The target is DprA-like DNA processing chain A, or possibly one domain of it.

Target sequence: MKRILITGGRDWTDVTRIGWALRDLWIDWGEPTDAILVEGECPHGGADIIARDVWLSRGYPVERVPANWKELGKAAGPYRNQLMVDRGADMCLAFPTAKSRGTWDCVRRARDAGIPIRIYHADGTYEEEYP

Starting minibinder sequence: MSREERRRRARREFERYKREIKELIEEYKKNATEERRREFKEEIGKHFRALFDHAVIAEVPNEDFMYVLKLVGGVMREIQEAEEREQ

Predicted starting complex, target first:
Amino acid sequence: MKRILITGGRDWTDVTRIGWALRDLWIDWGEPTDAILVEGECPHGGADIIARDVWLSRGYPVERVPANWKELGKAAGPYRNQLMVDRGADMCLAFPTAKSRGTWDCVRRARDAGIPIRIYHADGTYEEEYP
Amino acid sequence: MSREERRRRARREFERYKREIKELIEEYKKNATEERRREFKEEIGKHFRALFDHAVIAEVPNEDFMYVLKLVGGVMREIQEAEEREQ
């Protein structure tokens, strides 16, 4: 079962870019029906919510890993990011924006864990990091 | 077929899939039982994947795509939450 780790800015709005990124990966993997999307579920929307909705709408499974802001305060985001990474992923798709501090935290953790990364910048550029 | 003709045809297909998706959702909501979820997810997934392909070809505005995404994603999220409660 392939696992897709999603991270990105809460102010991300480009649905097509996320849809294409997910479709490209799905094709690269041979069109699996059970690849699971893992996301941190930001309550204010953005890349996590768009990616979740795209993947669910395609009929595929999503694993939600919400941050416990009530119990952990400022530590909730980083803790949740590490938890997602510790569960493992076969690819991290990142959608950073100018305000995306949490996105880059998650990318750093994924990189440290040896997870392949595809980064989709808001200006249209694209980067890959393979271990 | 010209690029313009391909784009116009894809826009018509996008609108057709959008209508079919709305019909599938409406029909599902009339009798939204646990037994019907698997078939519904399969059917809506096929329609959404086709809709996405046509949306790209037709270059539909982001807001038109977001409308359909919120509609389908909303129902699919409700199903996911219900399944999690029932575990």

Every structure and every effect reported here comes from computer prediction rather than measurement.

## Round 1: Positions 66 and 73

We begin in the binder's third helix, changing Met66 to Tyr and Gly73 to Arg. The pair is expected to reduce affinity sharply. Met66 packs against the target's Val15 and Ile50, while Gly73 hydrogen-bonds through its backbone to the target's Ser57. The variant has no reliable binding pose. Added bulk may keep the helix from settling against the target, though we can't say which substitution is responsible. The starting design remains the current lead.

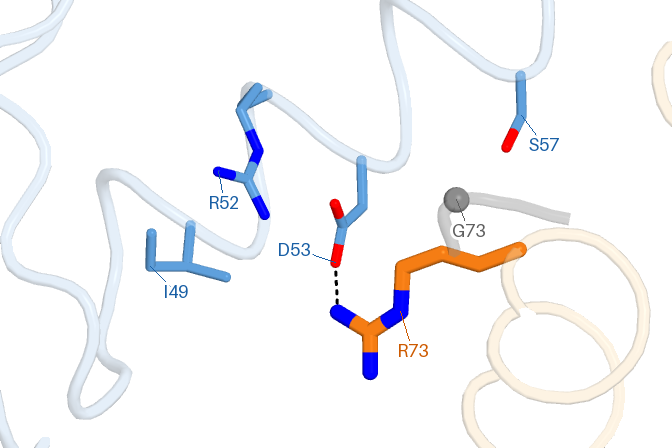
Gly73 to Arg near the target's Ile49, Arg52, Asp53 and Ser57, with the old residue in gray, the new one in orange and the target's residues in blue. These views use one predicted model apiece and draw its polar contacts as dashes; the description keeps to bonds found in a majority of the models.

## Round 2: Positions 73 and 77

Next come Gly73 to Lys and Arg77 to Asp, which together are predicted to be very damaging. Arg77, one helical turn past Gly73, lies against the target's Arg52, positive beside positive, so aspartate looks sensible on paper. Yet no convincing complex forms, and we keep neither substitution. Both variants so far put a long side chain at position 73, which makes crowding there a suspect.

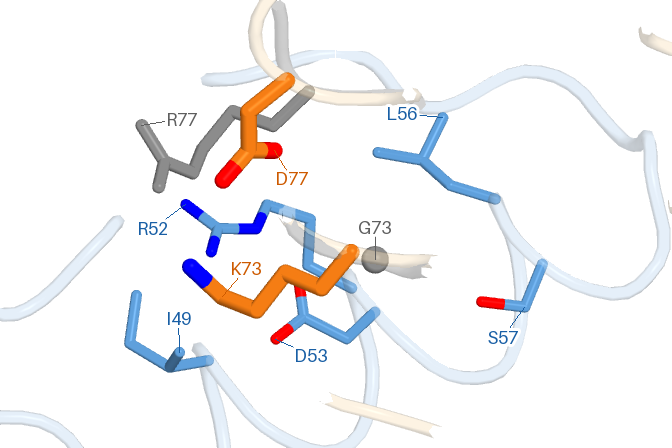
Arg77 to Asp and Gly73 to Lys, laid onto the earlier design's pose, with the target's Arg52, Asp53, Leu56 and Ser57.

## Round 3: Position 66

Now take Met66 to Leu alone. It is predicted to be tolerated, with essentially no change. Leucine keeps the contact with the target's Val15 but loses the one with Ile50, which suggests that a hydrophobic side chain here needn't reach both. With nothing gained, methionine stays.

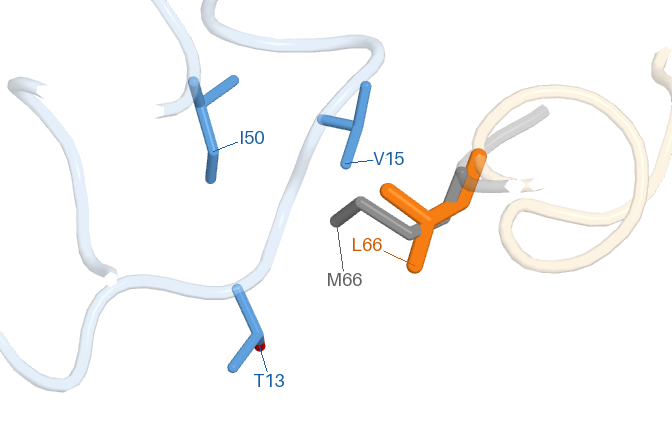
Met66 to Leu beside the target's Thr13, Val15 and Ile50.

## Round 4: Position 76

With Met76 to Thr, also in the third helix, the design is expected to be a much weaker binder. Threonine is shorter and more polar, but it packs against the target's Leu56 just as methionine does, and the binder's Asn62 even gains a hydrogen bond to the target's Thr16. These contacts don't explain so large a drop. We retain Met76.

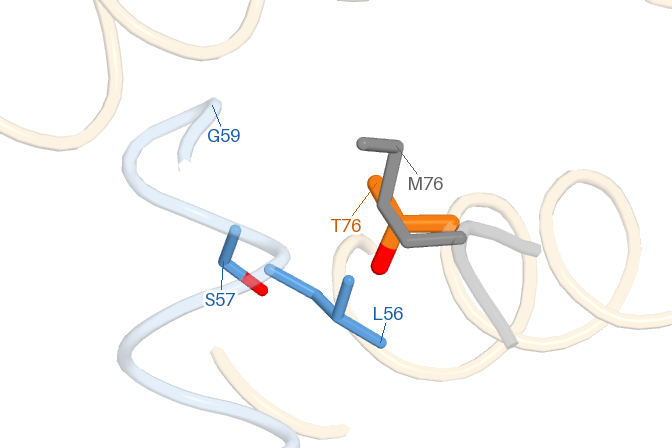
Met76 to Thr with the target's Leu56, Ser57 and Gly59.

## Round 5: Positions 45 and 48

Let's move to the binder's second helix, with Gly45 to Leu and Phe48 to Arg. This combination is expected to reduce affinity. Gly45 only grazes the target, whereas leucine rests on its Arg58. Arg48 keeps phenylalanine's packing against the target's Ser57 and Arg58, and adds hydrogen bonds to Ser57 and the Val54 backbone.

But it also brings a positive charge close to Arg58, and the binder's Arg49 loses its packing on the target's Arg58 and Tyr60, along with a hydrogen bond to the Arg58 backbone. Repulsion may outweigh the new bonds. The current lead is unchanged.

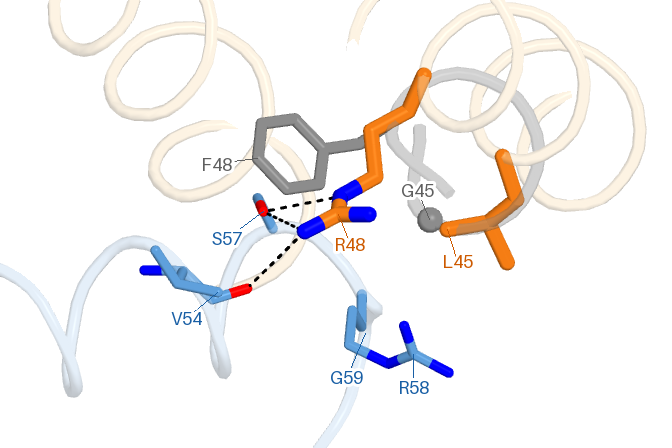
Phe48 to Arg and Gly45 to Leu around the target's Val54, Ser57, Arg58 and Gly59.

## Round 6: Position 72

Back in the third helix, Val72 to His is predicted to be highly damaging. Valine sits against the target's Ser57, and with histidine the binder finds no dependable pose. A broad, polar ring probably fits poorly where a compact hydrocarbon side chain lies, so valine stays.

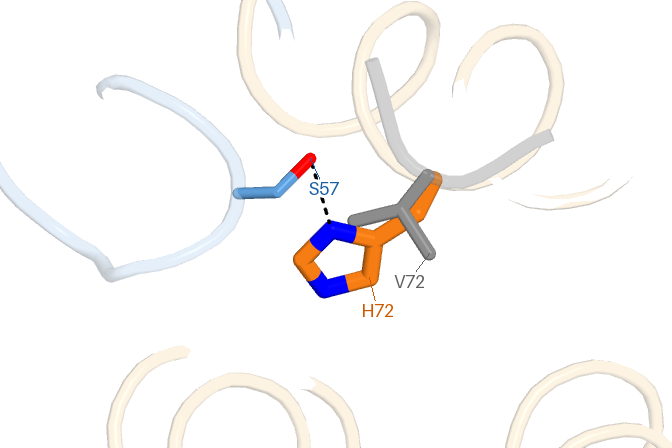
Val72 to His next to the target's Ser57.

## Round 7: Positions 44 and 52

Here we change Ile44 to Glu and Phe52 to His, both in the second helix, and expect a far weaker binder. Ile44 just brushes the target's Ser57, while Phe52 lies across the target's Gly19, Trp20 and Arg23. The variant's placement is uncertain. Histidine may cover that patch less well, or glutamate may disturb the binder's own packing. Both substitutions are dropped.

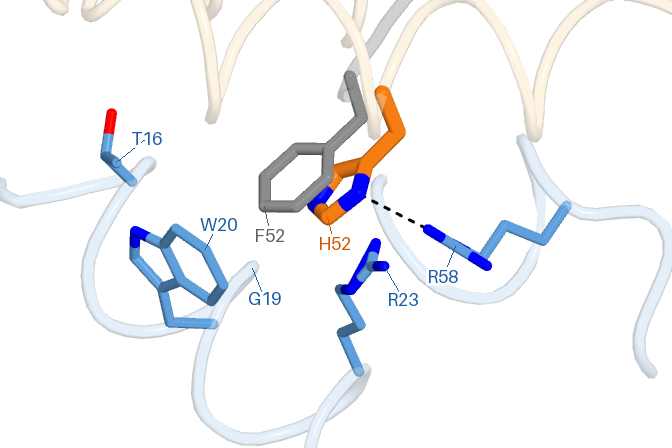
Phe52 to His with the target's Thr16, Gly19, Trp20, Arg23 and Arg58.

## Round 8: Positions 45 and 76

Gly45 to Ala, together with Met76 to Gln, is expected to reduce affinity. Like glycine, alanine makes only glancing contact with the target's Ser57, Arg58 and Gly59. Glutamine still packs on the target's Leu56, and the binder's Phe52 picks up the target's Val54. Nothing in those contacts accounts for the decline, and the starting design is still the current lead.

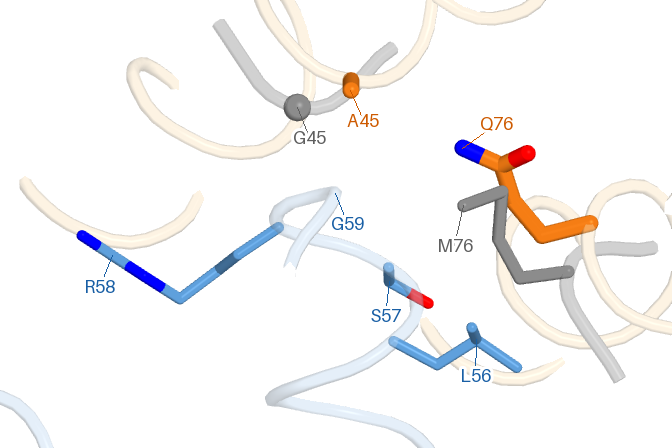
Met76 to Gln and Gly45 to Ala near the target's Leu56, Ser57, Arg58 and Gly59.

## Round 9: Position 72

What about Val72 to Arg? A steep fall in affinity is expected. Valine's snug contact with the target's Ser57 gives way to a complex with no trustworthy pose. As with histidine, a larger, polar side chain seems unsuited to this spot, and we keep valine.

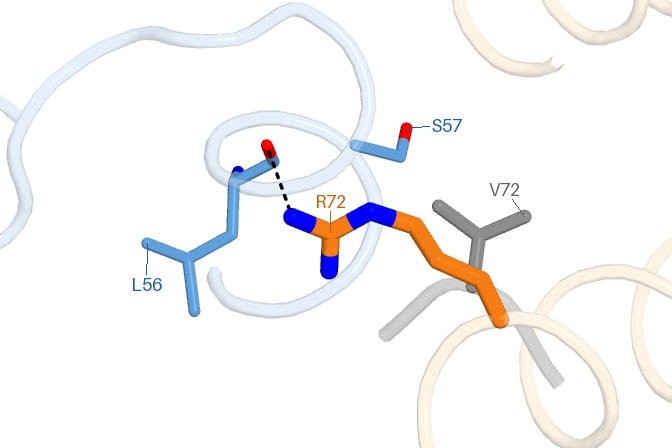
Val72 to Arg beside the target's Leu56 and Ser57.

## Round 10: Position 69

One turn earlier in the helix, Leu69 to Lys is predicted to be severely damaging. Leucine nestles among the target's Val15, Asp53 and Val54. You might hope for lysine to pair with that aspartate, but no reliable arrangement emerges. Burying a charge between two valines is plausibly too costly, so this substitution is set aside.

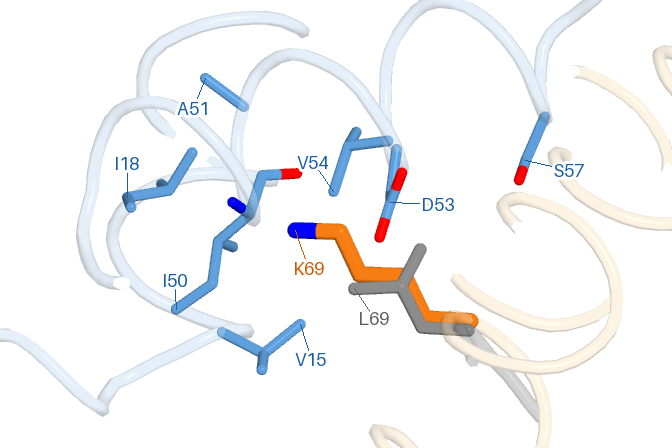
Leu69 to Lys, laid onto the earlier design's pose, among the target's Val15, Ile50, Asp53, Val54 and Ser57.

## Round 11: Positions 49 and 80

Now we combine Arg49 to Tyr, in the second helix, with Gln80 to Ile, in the third. The result is expected to be a much weaker binder. Tyrosine packs against the target's Arg23, Trp26 and Arg58, but gives up arginine's hydrogen bonds to Tyr60 and the Arg58 backbone. Isoleucine touches the target's Leu56, but cannot make glutamine's hydrogen bond to the backbone of Val62, in a target strand. The binder's Phe48 also slips off Arg58.

The new packing apparently fails to repay these losses, though we can't divide the cost between the substitutions. The current lead stands.

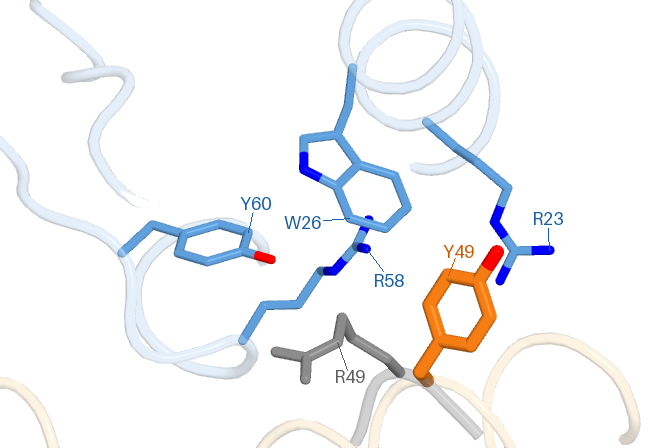
Arg49 to Tyr with the target's Arg23, Trp26, Arg58 and Tyr60.

## Round 12: Position 77

Arg77 to Leu, on its own, is expected to enhance affinity. Arginine lies against the target's like-charged Arg52, whereas leucine packs on the target's Leu56 and Arg64. Trading repulsion for nonpolar contact is the likely benefit. Aspartate also removed the positive charge, but it came with Lys73, so that wasn't a clean test.

Elsewhere, the binder's Phe52 and Val56 gain contact with the target's Thr16, and its Leu69 reaches the target's Ile50. The binder's Arg49 loses its hold on the target's Arg58 and Tyr60, so that loss, also seen in round 5, can evidently be absorbed. This variant becomes the current lead.

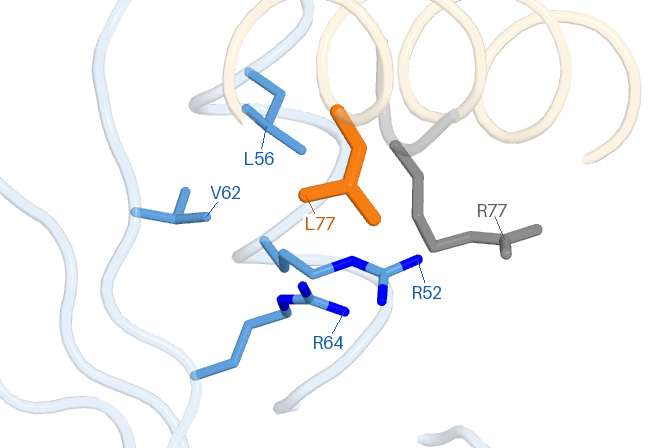
Arg77 to Leu among the target's Arg52, Leu56, Val62 and Arg64.

## Round 13: Positions 69 and 76

On that background we make Leu69 to Ala and Met76 to Asn, and the pair is predicted to be advantageous. Alanine gives up the target's Val15, Ile50 and Val54, keeps Asp53, and gains a backbone hydrogen bond to Ser57. Asparagine replaces methionine's packing on the target's Leu56 with a hydrogen bond to that residue's backbone, something neither threonine nor glutamine made. The binder's Phe48 now reaches the target's Val54, and its Arg49 meets the target's Trp26, though it also nears the positive Arg58.

Smaller side chains may let the helix sit closer and form these bonds, but neither substitution is tested alone. Both join Leu77 in the current lead.

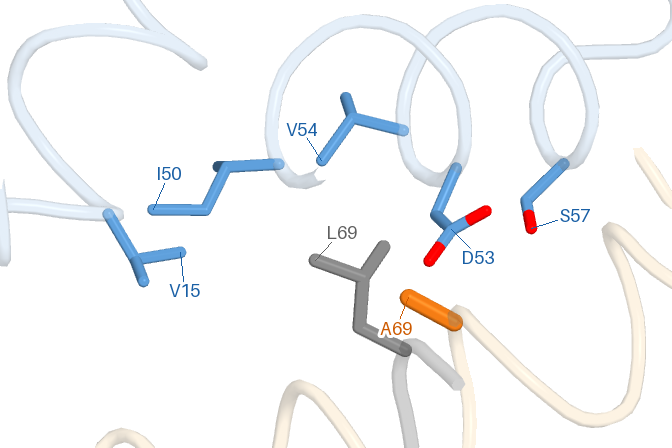
Leu69 to Ala with the target's Val15, Ile50, Asp53, Val54 and Ser57.

## Round 14: Positions 52 and 70

Changing Phe52 to Ala and Lys70 to Arg is expected to give a weaker binder. The phenylalanine ring covers the target's Thr16, Gly19 and Trp20, where alanine makes no lasting contact. Lys70, in the third helix, forms a salt bridge with the target's Asp53 while sitting near its Arg52, and arginine only skims Asp53. The binder's Arg49 and Val56 also lose the target's Trp26 and Thr16, respectively. Either the missing ring or the missing salt bridge could matter, and we keep neither substitution.

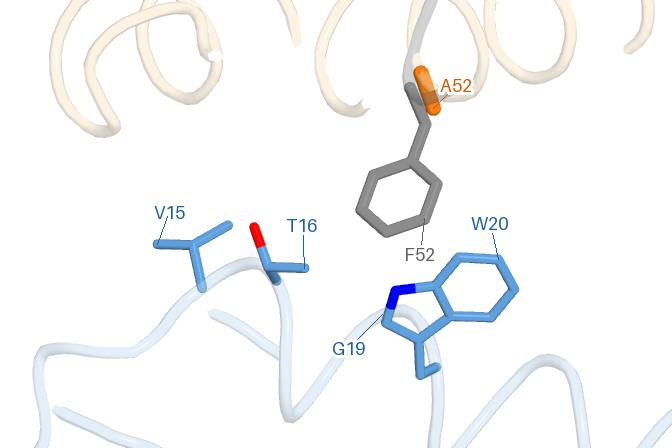
Phe52 to Ala opposite the target's Val15, Thr16, Gly19 and Trp20.

## Round 15: Positions 72 and 81

Val72 to Ile with Glu81 to Ala is predicted to be tolerated, leaving affinity about the same. Isoleucine packs on the target's Ser57 as valine does, consistent with this position accepting branched, nonpolar side chains. Alanine, late in the third helix, loses glutamate's salt bridge to the target's Arg64, and a few packing contacts shift elsewhere. That bridge may be dispensable, unless isoleucine compensates for it. The current lead stays as it is.

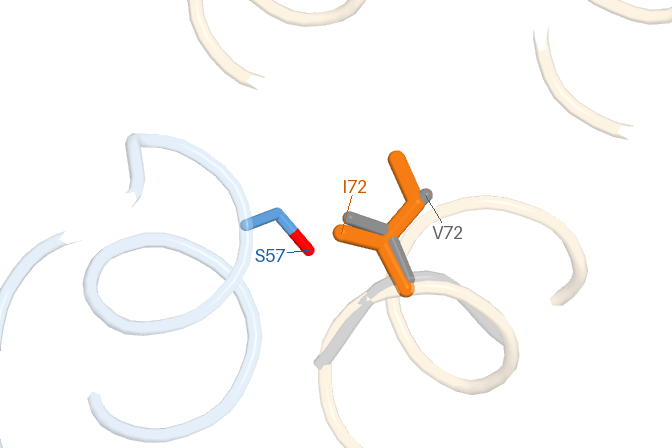
Val72 to Ile against the target's Ser57.

## Round 16: Position 73

Gly73 to Leu, by itself, is expected to reduce affinity drastically. Glycine's backbone bonds to the target's Ser57, and with leucine the binder no longer docks convincingly. Leucine is uncharged, so size is the simplest explanation, and one that also fits the arginine and lysine variants. We keep glycine.

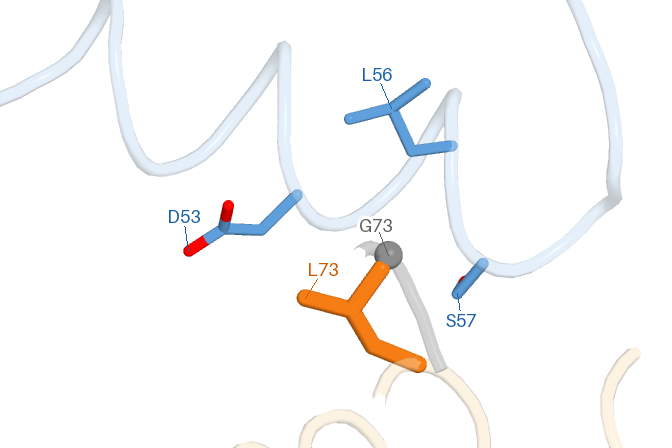
Gly73 to Leu near the target's Asp53, Leu56 and Ser57.

## Round 17: Positions 41 and 70

Lys41 to Arg, in the second helix, paired with Lys70 to Arg, is predicted to be neutral. Either residue at position 41 lies at the fringe of the target's Arg58 and Gly59. Arg70 again gives up the salt bridge to the target's Asp53, along with the unfavorable closeness to Arg52. Since that seems to cost little here, losing Phe52 is the likelier cause of the decline in round 14. Neither substitution is adopted.

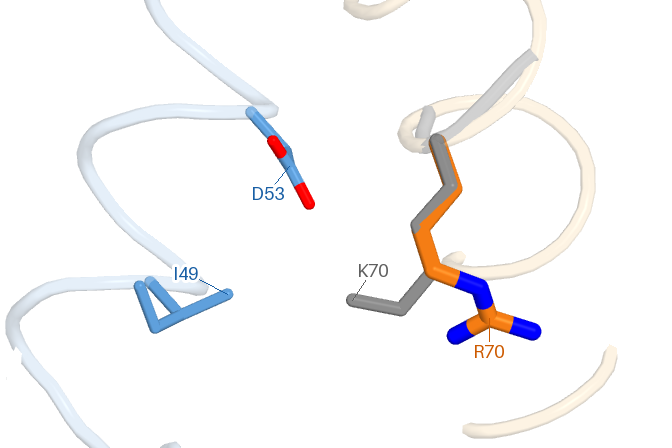
Lys70 to Arg beside the target's Ile49 and Asp53.

## What this target wants

The best design overall carries Leu69 to Ala, Met76 to Asn and Arg77 to Leu. It is expected to be a much stronger binder than the starting design, and its interface is predicted with confidence.

Final sequence: MSREERRRRARREFERYKREIKELIEEYKKNATEERRREFKEEIGKHFRALFDHAVIAEVPNEDFMYVAKLVGGVNLEIQEAEEREQ

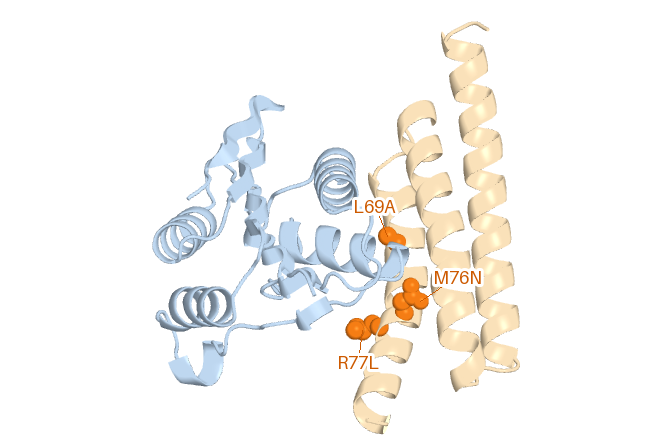
The whole final complex, with the target in pale blue, the binder in pale orange and the side chains that differ from the start as orange spheres.

So what do the predictions favor? First, a close fit between the binder's third helix and the target helix bearing Asp53, Leu56 and Ser57. That means glycine at binder position 73, valine or isoleucine at 72, and an uncharged residue at 69, where alanine does best in partnership with an asparagine at 76 that bonds to the target's backbone. At 77, they prefer leucine against the target's Leu56 and Arg64 to a positive charge beside its Arg52.

Around that core, they support methionine or leucine at 66, against the target's Val15. Less directly, they favor keeping the binder's Phe52 over the target's Gly19 and Trp20, Phe48 against its Ser57 and Arg58, and Gln80 bonded to its Val62 backbone. The salt bridges from binder positions 70 and 81 look less important.

The predictions argue most strongly against bulk at 73, large polar side chains at 72, lysine at 69 and threonine at 76. With this target, they reward small residues where the helices meet, flanked by nonpolar packing and well-placed hydrogen bonds.